A minibinder on a bacterial response regulator domain: mutant by mutant

The target is a response regulatory domain-containing protein from Cytophagales, and the sequence used here may be one domain of a longer protein. Domains of this family typically receive a phosphate group from a partner histidine kinase.

Target sequence: MADTKTILIAEDSSVILNLTKKILELQNYKIVTAKNGREVLNQVEKQKIDAILMDLNIPIKNGMDCTREIRNHENKEIAGVPIIAVTGNANNYTMEEFKEAGINAYLPKPLDFDMLVQTVKQYVS

The binder is a 92-residue minibinder. All the structures and binding effects on this page are computed; none has been measured.

The site on the target combines two helical stretches and a loop. One stretch runs from Val15 to Gln27 and offers greasy side chains (Val15, Ile16, Leu19, Ile23, Leu26) with Lys22 among them. The other runs from Phe113 to Lys121 and includes Asp114, Val117 and Gln118. The loop Lys109-Pro110-Leu111 leads into it. A binder therefore meets a largely greasy surface with a few charges set into it.

Starting binder: QEEIDFDLDFDPEDLKQLAKVAEKSLRELKREIREAKRKGNKEKLREIKRQIRSIKRFLKKLKKLAKEEGEKEPDEEDIEKLFERFRGVLYN

Folding the sequences together gives this model.
Amino acid sequence: MADTKTILIAEDSSVILNLTKKILELQNYKIVTAKNGREVLNQVEKQKIDAILMDLNIPIKNGMDCTREIRNHENKEIAGVPIIAVTGNANNYTMEEFKEAGINAYLPKPLDFDMLVQTVKQYVS
Amino acid sequence: QEEIDFDLDFDPEDLKQLAKVAEKSLRELKREIREAKRKGNKEKLREIKRQIRSIKRFLKKLKKLAKEEGEKEPDEEDIEKLFERFRGVLYN
């Protein structure tokens, strides 16, 4: 029996968060949520997270800064967690900037929920 | 690379649940539009509009899958009326 994978969804819109959560729960993931960057950092400290779906425009600490802080964590399992960025502002970033921050993949907004499921499965296998 | 799939192969009951959650999501976005407009947050308003279009696209896909399975469709006309009602607000 495989262990259930835990996905952290960082999204400040309750509506998109609930829909994304329901879709991924039906794919048999355990879901943890965060509505701002501080909550993201608290959750990765609190429990094992197998992948993060990170909206780059979350409040308090944005998703790029959260990613950098996670990658600088001294616990290598936390620092190495797969991070999938979600952004409507992909034109504001180069692929080199995503790579330098430590983002593993990105999904553009408006979010295609089929691609969401495919991308998550790729990174948590 | 093909085909394995994720398999969005939802059974009929799962399709109904997703459609209900998606419709509830659209209704709640109406509240979020009002909040963002009250605060004058134009960037948030644009983000919510994009999210509405994504959910509408997703509902259209669910409607196609449910039609193939014989399930009741989501009320797409109500979704379009919600979007049109707030279009003027977002662009005026």

In the starting model, the binder's N-terminal loop and first two helices make the contacts. Each mutant below is compared with the parent, meaning the best design so far.

1. The first mutant has three changes: glutamate in place of Gln17, alanine in place of Leu45 and alanine in place of Ser54. In the parent, binder Gln17 hydrogen-bonds to target Lys22 and lies against it, the Ser54 side chain hydrogen-bonds to the backbone of target Leu111, and Leu45 touches nothing on the target. The combination is predicted to boost binding, and it becomes the new parent. Glu17 now forms a salt bridge with Lys22, while Ala54 makes only light contact with target Pro110 and Leu111. An acid facing a lysine is a plausible contributor, but the three changes are not separated.

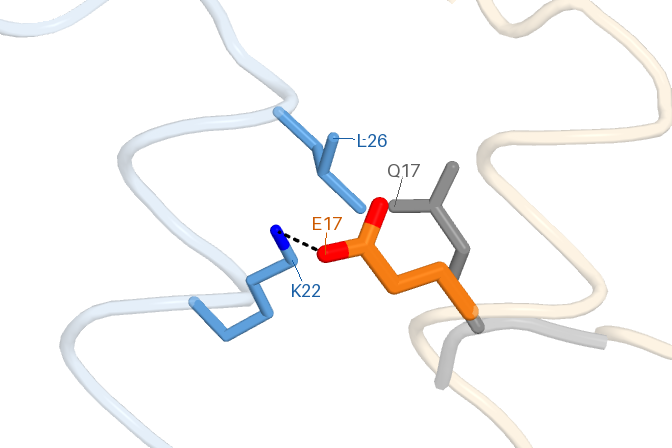
Glutamate in place of binder Gln17 (old side chain gray, new one orange), with target residues Lys22 and Leu26 in blue. Here and below, any dashes link polar atoms that lie close in one sampled model; the description keeps to bonds found in a majority of the models.

2. The next mutant puts alanine in place of Asp5, leucine in place of Phe10, alanine in place of Lys56 and tyrosine in place of Phe83. Of the four old residues, only Phe10 meets the target, resting against Leu26. Together the changes are predicted to boost binding, and all four are carried forward. Leu10 keeps the contact with Leu26, and Ala5 now sits against target Asp114. Leucine is smaller than phenylalanine but still greasy, which probably explains why the contact survives; the gain itself can't be assigned to one change.

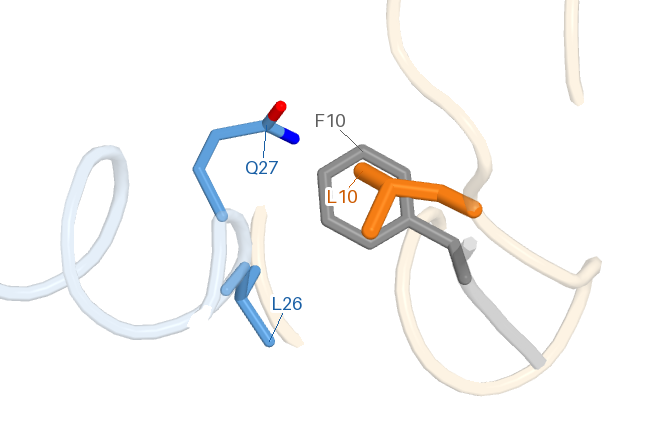
Leucine in place of binder Phe10, with target residues Leu26 and Gln27.

3. This mutant carries proline in place of Asp14, arginine in place of Glu17 and alanine in place of Val21, all in the binder's first helix. Asp14 lies against target Leu26, Glu17 lightly touches Lys22, and Val21 covers Leu19 and Lys22. The trio is predicted to diminish binding, so the parent stays. The binder shifts on the target, Arg17 has no contact, and Ala21 keeps Lys22 but loses Leu19. Binder Leu8 and Leu10 also let go of Val117 and Leu26. Arginine near Lys22 sets two positive charges close together, which may be part of the problem.

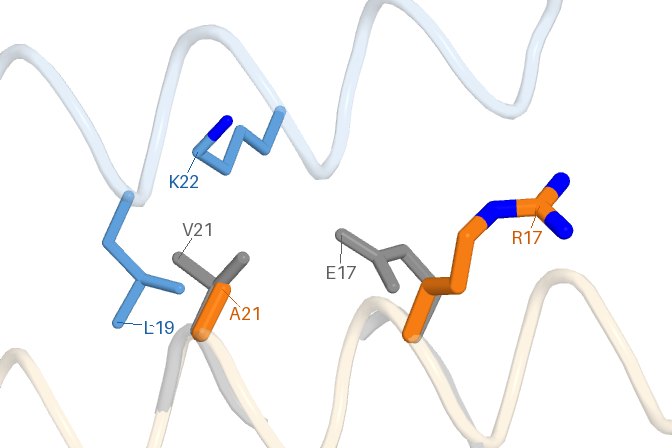
Alanine in place of binder Val21 and arginine in place of Glu17, with target residues Leu19 and Lys22.

4. Here leucine stands in place of Glu32, methionine in place of Gln51 and arginine in place of Lys61. Glu32 grazes target Val15, Gln51 lies against Ile16, and Lys61 forms a salt bridge with Asp114. Binding is predicted to diminish greatly, and the parent is kept. Yet the contacts look much as before: Leu32 still grazes Val15, Met51 still covers Ile16, and Arg61 keeps the salt bridge, though with less close contact. They do not explain so large a loss.

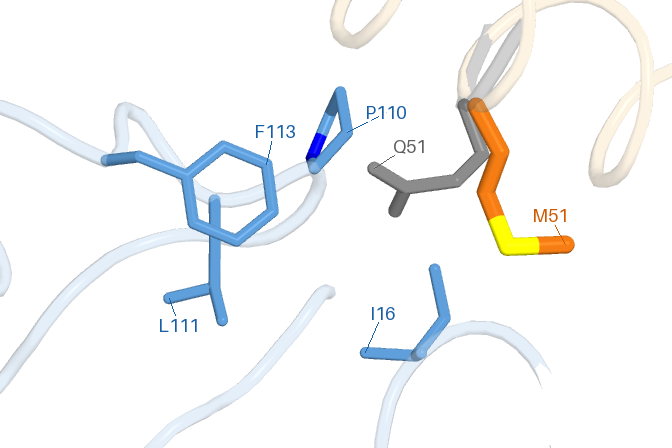
Methionine in place of binder Gln51, with target residues Ile16, Pro110, Leu111 and Phe113.

5. The changes are glutamine in place of Ile4, aspartate in place of Glu17 and phenylalanine in place of Leu29. Ile4 brushes target Gln118, Glu17 touches Lys22 lightly, and Leu29 sits on Val15. This mutant is predicted to diminish binding and is not carried forward. Asp17 makes a salt bridge with Lys22, and Phe29 reaches Ile16 as well as Val15. Elsewhere, however, binder Leu8 loses Val117, Leu18 loses Ile23 and Ala54 loses Pro110. Those lost greasy contacts may outweigh the local gains.

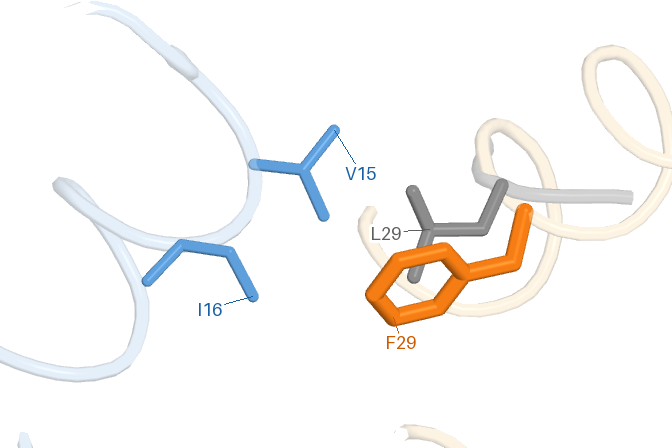
Phenylalanine in place of binder Leu29, with target residues Val15 and Ile16.

6. Histidine takes the place of Ala5, isoleucine the place of Phe6 and phenylalanine the place of Glu32. In the parent, Ala5 and Phe6 both rest against target Asp114, and Glu32 only grazes Val15. The mutant is predicted to diminish binding, leaving the parent unchanged. His5 and Ile6 hold Asp114 more loosely, whereas Phe32 sits more firmly on Val15. With contacts lost at one end and gained at the other, the model doesn't show which change is responsible.

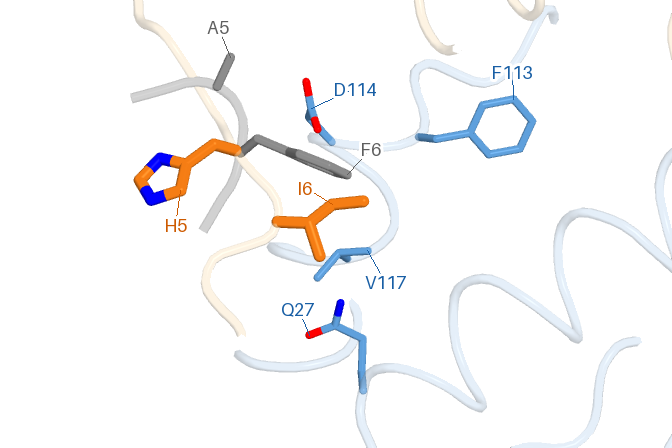
Isoleucine in place of binder Phe6 and histidine in place of Ala5, with target residues Gln27, Phe113, Asp114 and Val117.

7. Four changes come together: leucine in place of Phe6, aspartate in place of Leu18, alanine in place of Leu29 and asparagine in place of Gln51. Phe6 meets target Asp114, Leu18 covers Lys22, Ile23 and Leu26, Leu29 sits on Val15, and Gln51 on Ile16. As a group they are predicted to diminish binding severely, and none is kept. The modelling no longer places the binder reliably, so there are no new contacts to read. A likely factor is the charged Asp18 where a greasy side chain had met Ile23 and Leu26.

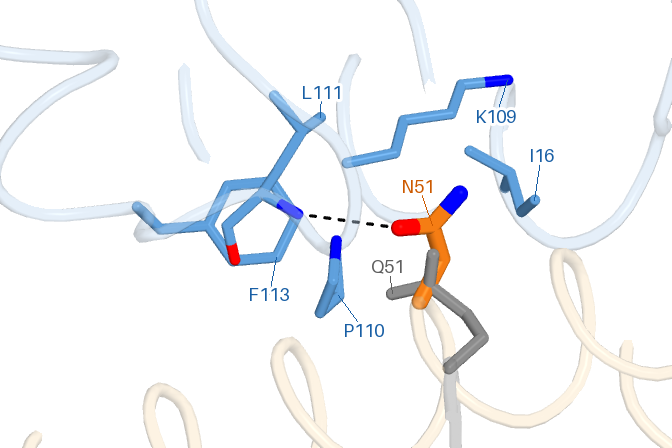
Asparagine in place of binder Gln51, with target residues Ile16, Lys109, Pro110, Leu111 and Phe113.

8. This mutant has valine in place of Phe6 and arginine in place of Lys61. Phe6 lies against target Asp114, and Lys61 both lies against Asp114 and forms a salt bridge with it. The pair is predicted to boost binding and becomes the new parent. Val6 has no contact of its own, while Arg61 preserves everything Lys61 did. The Gln51 side chain also gains a hydrogen bond to the backbone of target Leu111. Arginine keeps the positive charge that Asp114 favors, so it is at least a sound replacement; which change brings the gain remains open.

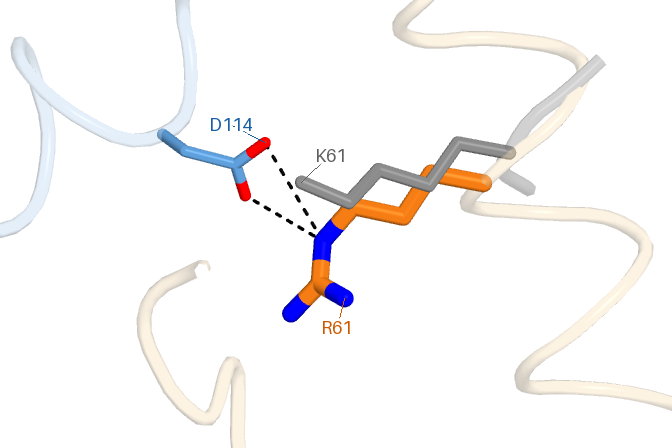
Arginine in place of binder Lys61, with target residue Asp114.

9. Now valine replaces Leu18, leucine replaces Glu28 and tryptophan replaces Arg61. Leu18 spans target Lys22, Ile23 and Leu26, Glu28 lies against Val15, and Arg61 pairs with Asp114. The result is predicted to diminish binding by a wide margin, and the parent stands. Val18 keeps only Ile23, Leu28 still meets Val15, and Trp61 finds no partner. Losing the positive charge opposite Asp114 probably hurts, alongside the shorter reach of Val18.

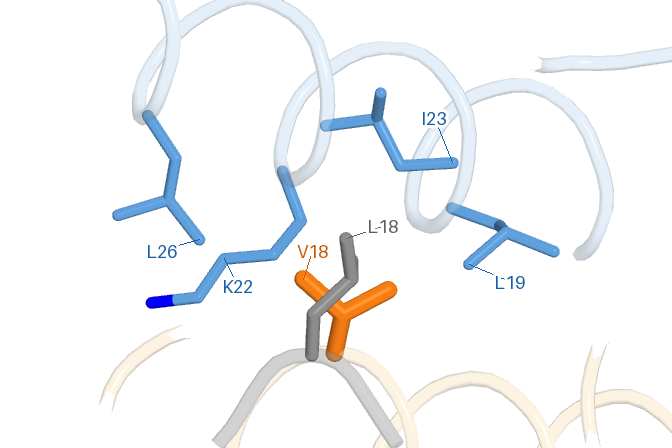
Valine in place of binder Leu18, with target residues Leu19, Lys22, Ile23 and Leu26.

10. The two changes are lysine in place of Leu8 and leucine in place of Ile55. Leu8 covers target Val117 while its backbone hydrogen-bonds to Gln27; Ile55 sits on Leu19 and Phe113. Binding is predicted to diminish greatly, and neither change is kept. Lys8 loses all its contacts, and Leu55 retains Leu19 but not Phe113. Ala5 and Val6 move onto Val117, without rescuing the prediction. A charged lysine is a poor match for greasy Val117, which may account for some of the loss.

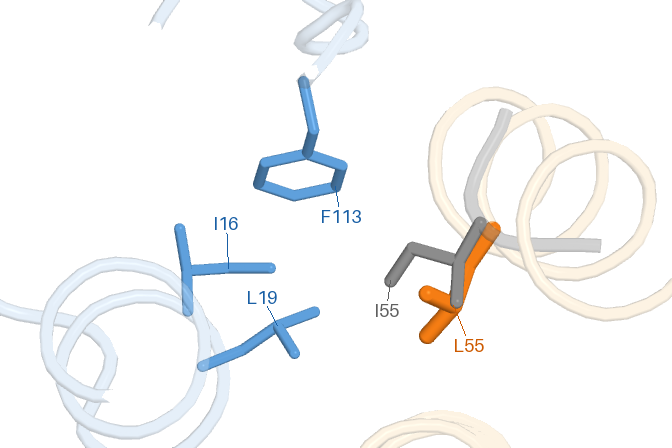
Leucine in place of binder Ile55, with target residues Ile16, Leu19 and Phe113.

11. Isoleucine stands in place of Phe58 and alanine in place of Arg61. Phe58 fills the space between the binder and target Ile23 and Phe113, and Arg61 pairs with Asp114. Together they are predicted to diminish binding drastically, so the parent remains. The model gives no dependable placement for this mutant, hence no new contacts. The lost charge at position 61 and the lost aromatic ring at position 58 are both reasonable suspects.

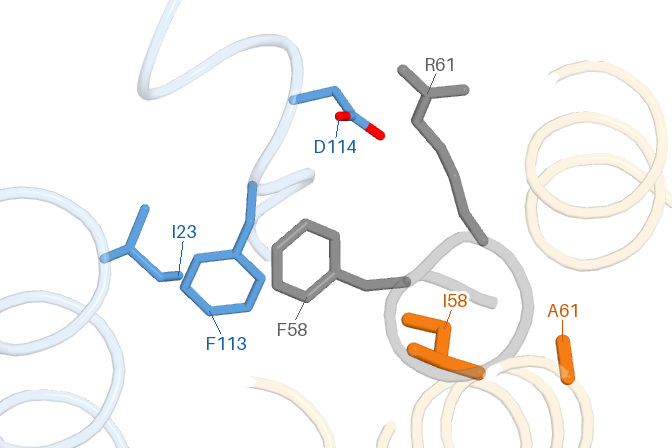
Isoleucine in place of binder Phe58 and alanine in place of Arg61, laid onto the parent's pose, with target residues Ile23, Phe113 and Asp114.

12. Asparagine comes in place of Ile4, glutamine in place of Asp14 and methionine in place of Ile33. Only Asp14 has a clear contact in the parent, against target Leu26. The mutant is predicted to boost binding, and its three changes are carried forward. Gln14 stays on Leu26, Asn4 lightly touches Asp114 and Gln118, and Met33 remains clear of the target. Val6 now meets Asp114, and Gln51 meets Leu111. An uncharged side chain may suit Leu26 better than an acid does, though the change is not tested alone.

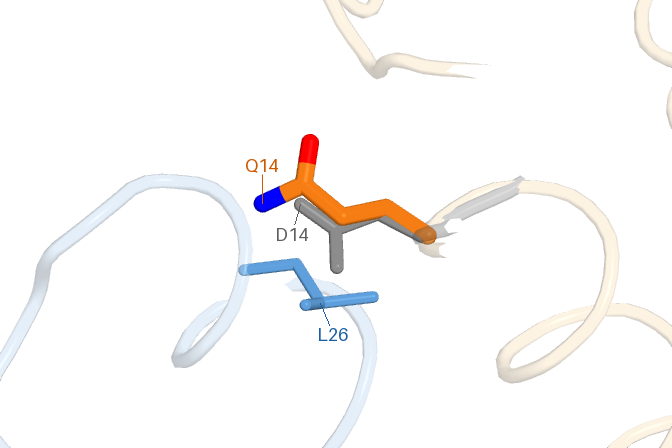
Glutamine in place of binder Asp14, with target residue Leu26.

13. The changes are alanine in place of Asn4, alanine in place of Leu8 and glutamate in place of Ala22. Asn4 lightly touches target Asp114 and Gln118, Leu8 covers Val117 and hydrogen-bonds to Gln27 through its backbone, and Ala22 brushes Leu19. This set is predicted to diminish binding heavily, and the parent is retained. The binder shifts: Ala8 touches nothing, and Val6 takes over the backbone hydrogen bond to Gln27 while reaching Ile23 and Phe113. Phe58 loses Ile23, and Leu18 loses Lys22. Alanine is probably too small to replace Leu8.

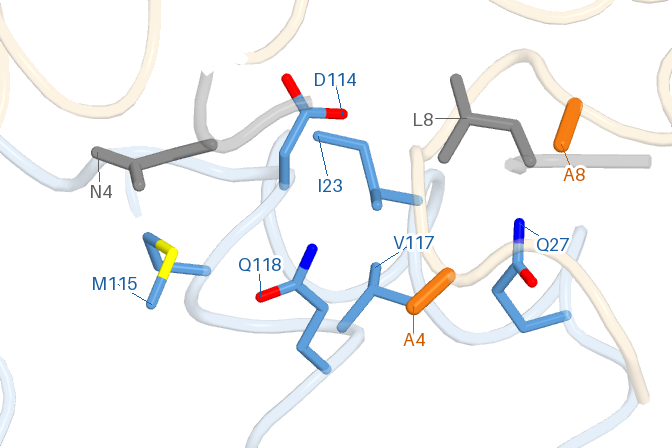
Alanine in place of binder Leu8 and alanine in place of Asn4, with target residues Ile23, Gln27, Asp114, Met115, Val117 and Gln118.

14. Tryptophan replaces Leu65, and histidine replaces Glu76. Neither old residue touches the target. Even so, the mutant is predicted to diminish binding, and the parent stays. The new residues make no contact either, so the interface offers no explanation; an effect on the binder's own fold is possible but not shown.

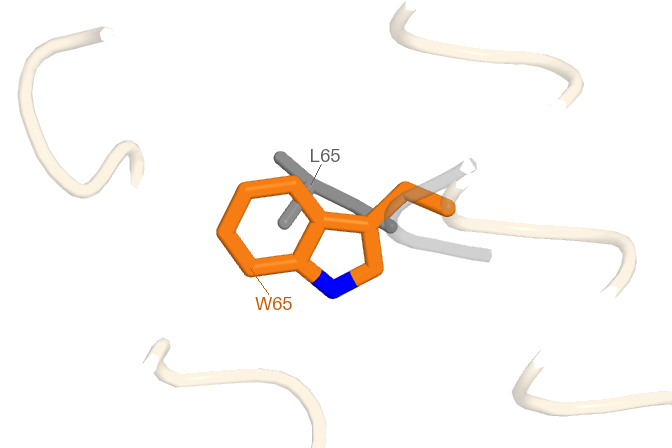
Tryptophan in place of binder Leu65, with no target residue close enough to draw.

15. Glutamate goes in place of Leu8, glutamate in place of Gln14, valine in place of Glu32 and isoleucine in place of Arg61. Leu8 holds target Val117 and, through its backbone, Gln27; Gln14 lies on Leu26, Glu32 grazes Val15, and Arg61 forms a salt bridge with Asp114. The four are predicted to diminish binding very strongly, and none is adopted. The binder shifts, and only Glu14 keeps its contact. The salt bridge between Glu17 and Lys22 also disappears. Isoleucine cannot supply the charge that pairs with Asp114, a likely part of the loss.

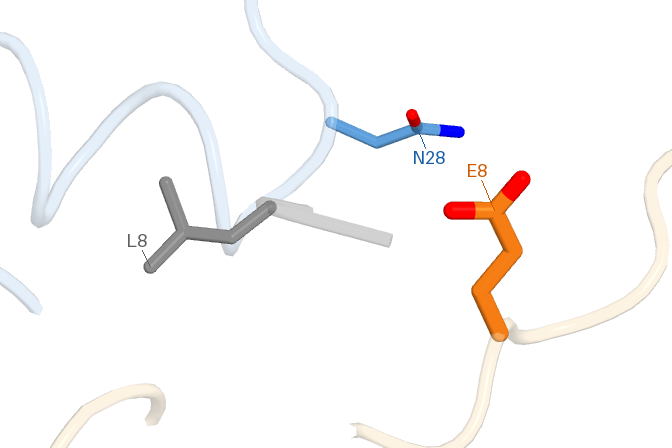
Glutamate in place of binder Leu8, with the old binder laid onto the new pose and target residue Asn28.

16. This mutant has isoleucine in place of Lys16, isoleucine in place of Pro74 and aspartate in place of Glu80. All three old residues are clear of the target. Binding is predicted to stay about the same, and the parent is not replaced. The new residues are clear of the target too, which fits the flat result.

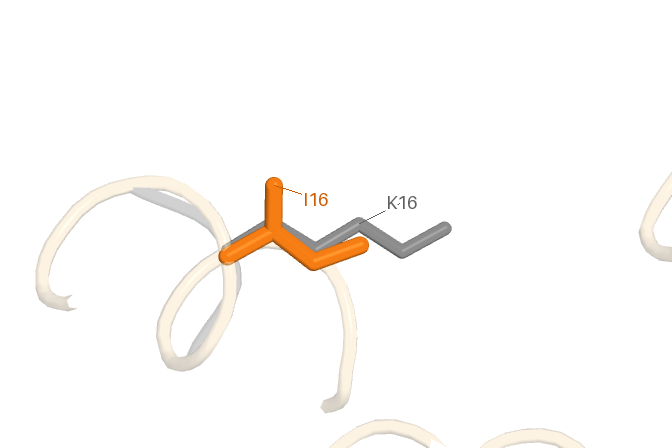
Isoleucine in place of binder Lys16, with no target residue close enough to draw.

17. Aspartate stands in place of Glu3 and arginine in place of Lys64, two positions without target contacts. The prediction is again essentially level, and the parent is kept. Both changes preserve charge, and neither creates a contact.

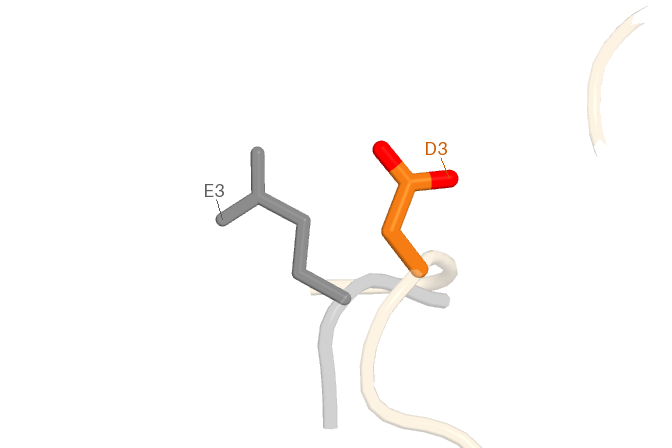
Aspartate in place of binder Glu3, with no target residue close enough to draw.

The overall best is therefore the mutant from paragraph 12, predicted to bind far better than the starting design.

Final binder: QEENAVDLDLDPEQLKELAKVAEKSLRELKREMREAKRKGNKEKAREIKRQIRAIARFLKRLKKLAKEEGEKEPDEEDIEKLYERFRGVLYN

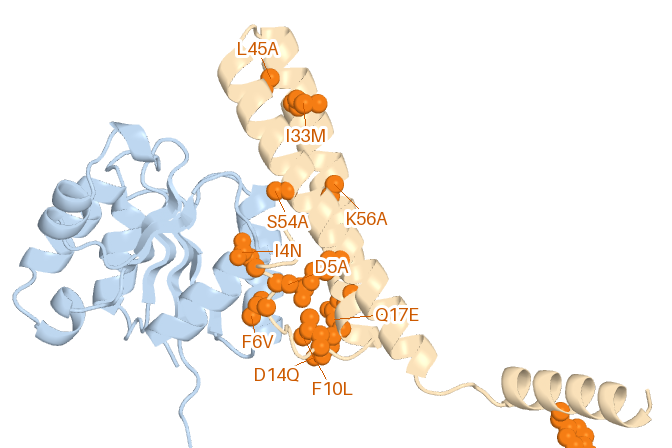
The whole final complex, with the target in pale blue, the binder in pale orange and the side chains that differ from the start as orange spheres.

What this target wants from a binder

The predictions favor a greasy core with a few well-placed charges. Leu8 faces target Val117, and lysine, alanine and glutamate there all appear in heavily weakened mutants. Leu18 covers Lys22, Ile23 and Leu26; valine and aspartate fare no better. Phe58 and Ile55 fill the area around Phe113, with only one replacement tried at each. Val21 and Leu29 also favor staying greasy, although every one of these tests includes other changes.

Charge matters at two points. Position 61 favors a positive side chain opposite Asp114: tryptophan, alanine and isoleucine all occur in strongly weakened mutants, while arginine appears in both a winning and a losing set. Position 17 favors an acid near Lys22, with glutamate preferred so far; aspartate also forms the salt bridge, but in a weaker mutant.

Gln51 is worth keeping, since methionine and asparagine both come with large predicted losses. Position 10 accepts leucine, position 14 glutamine and position 54 alanine. Position 6 follows no simple size rule: valine is in a winning pair, isoleucine and leucine in losing groups.

What to avoid, on these predictions, is a charge at position 8 or 18, a lost positive charge at 61, or a positive charge at 17. Changes far from the target are often neutral but not automatically safe, as the mutant with Trp65 and His76 shows.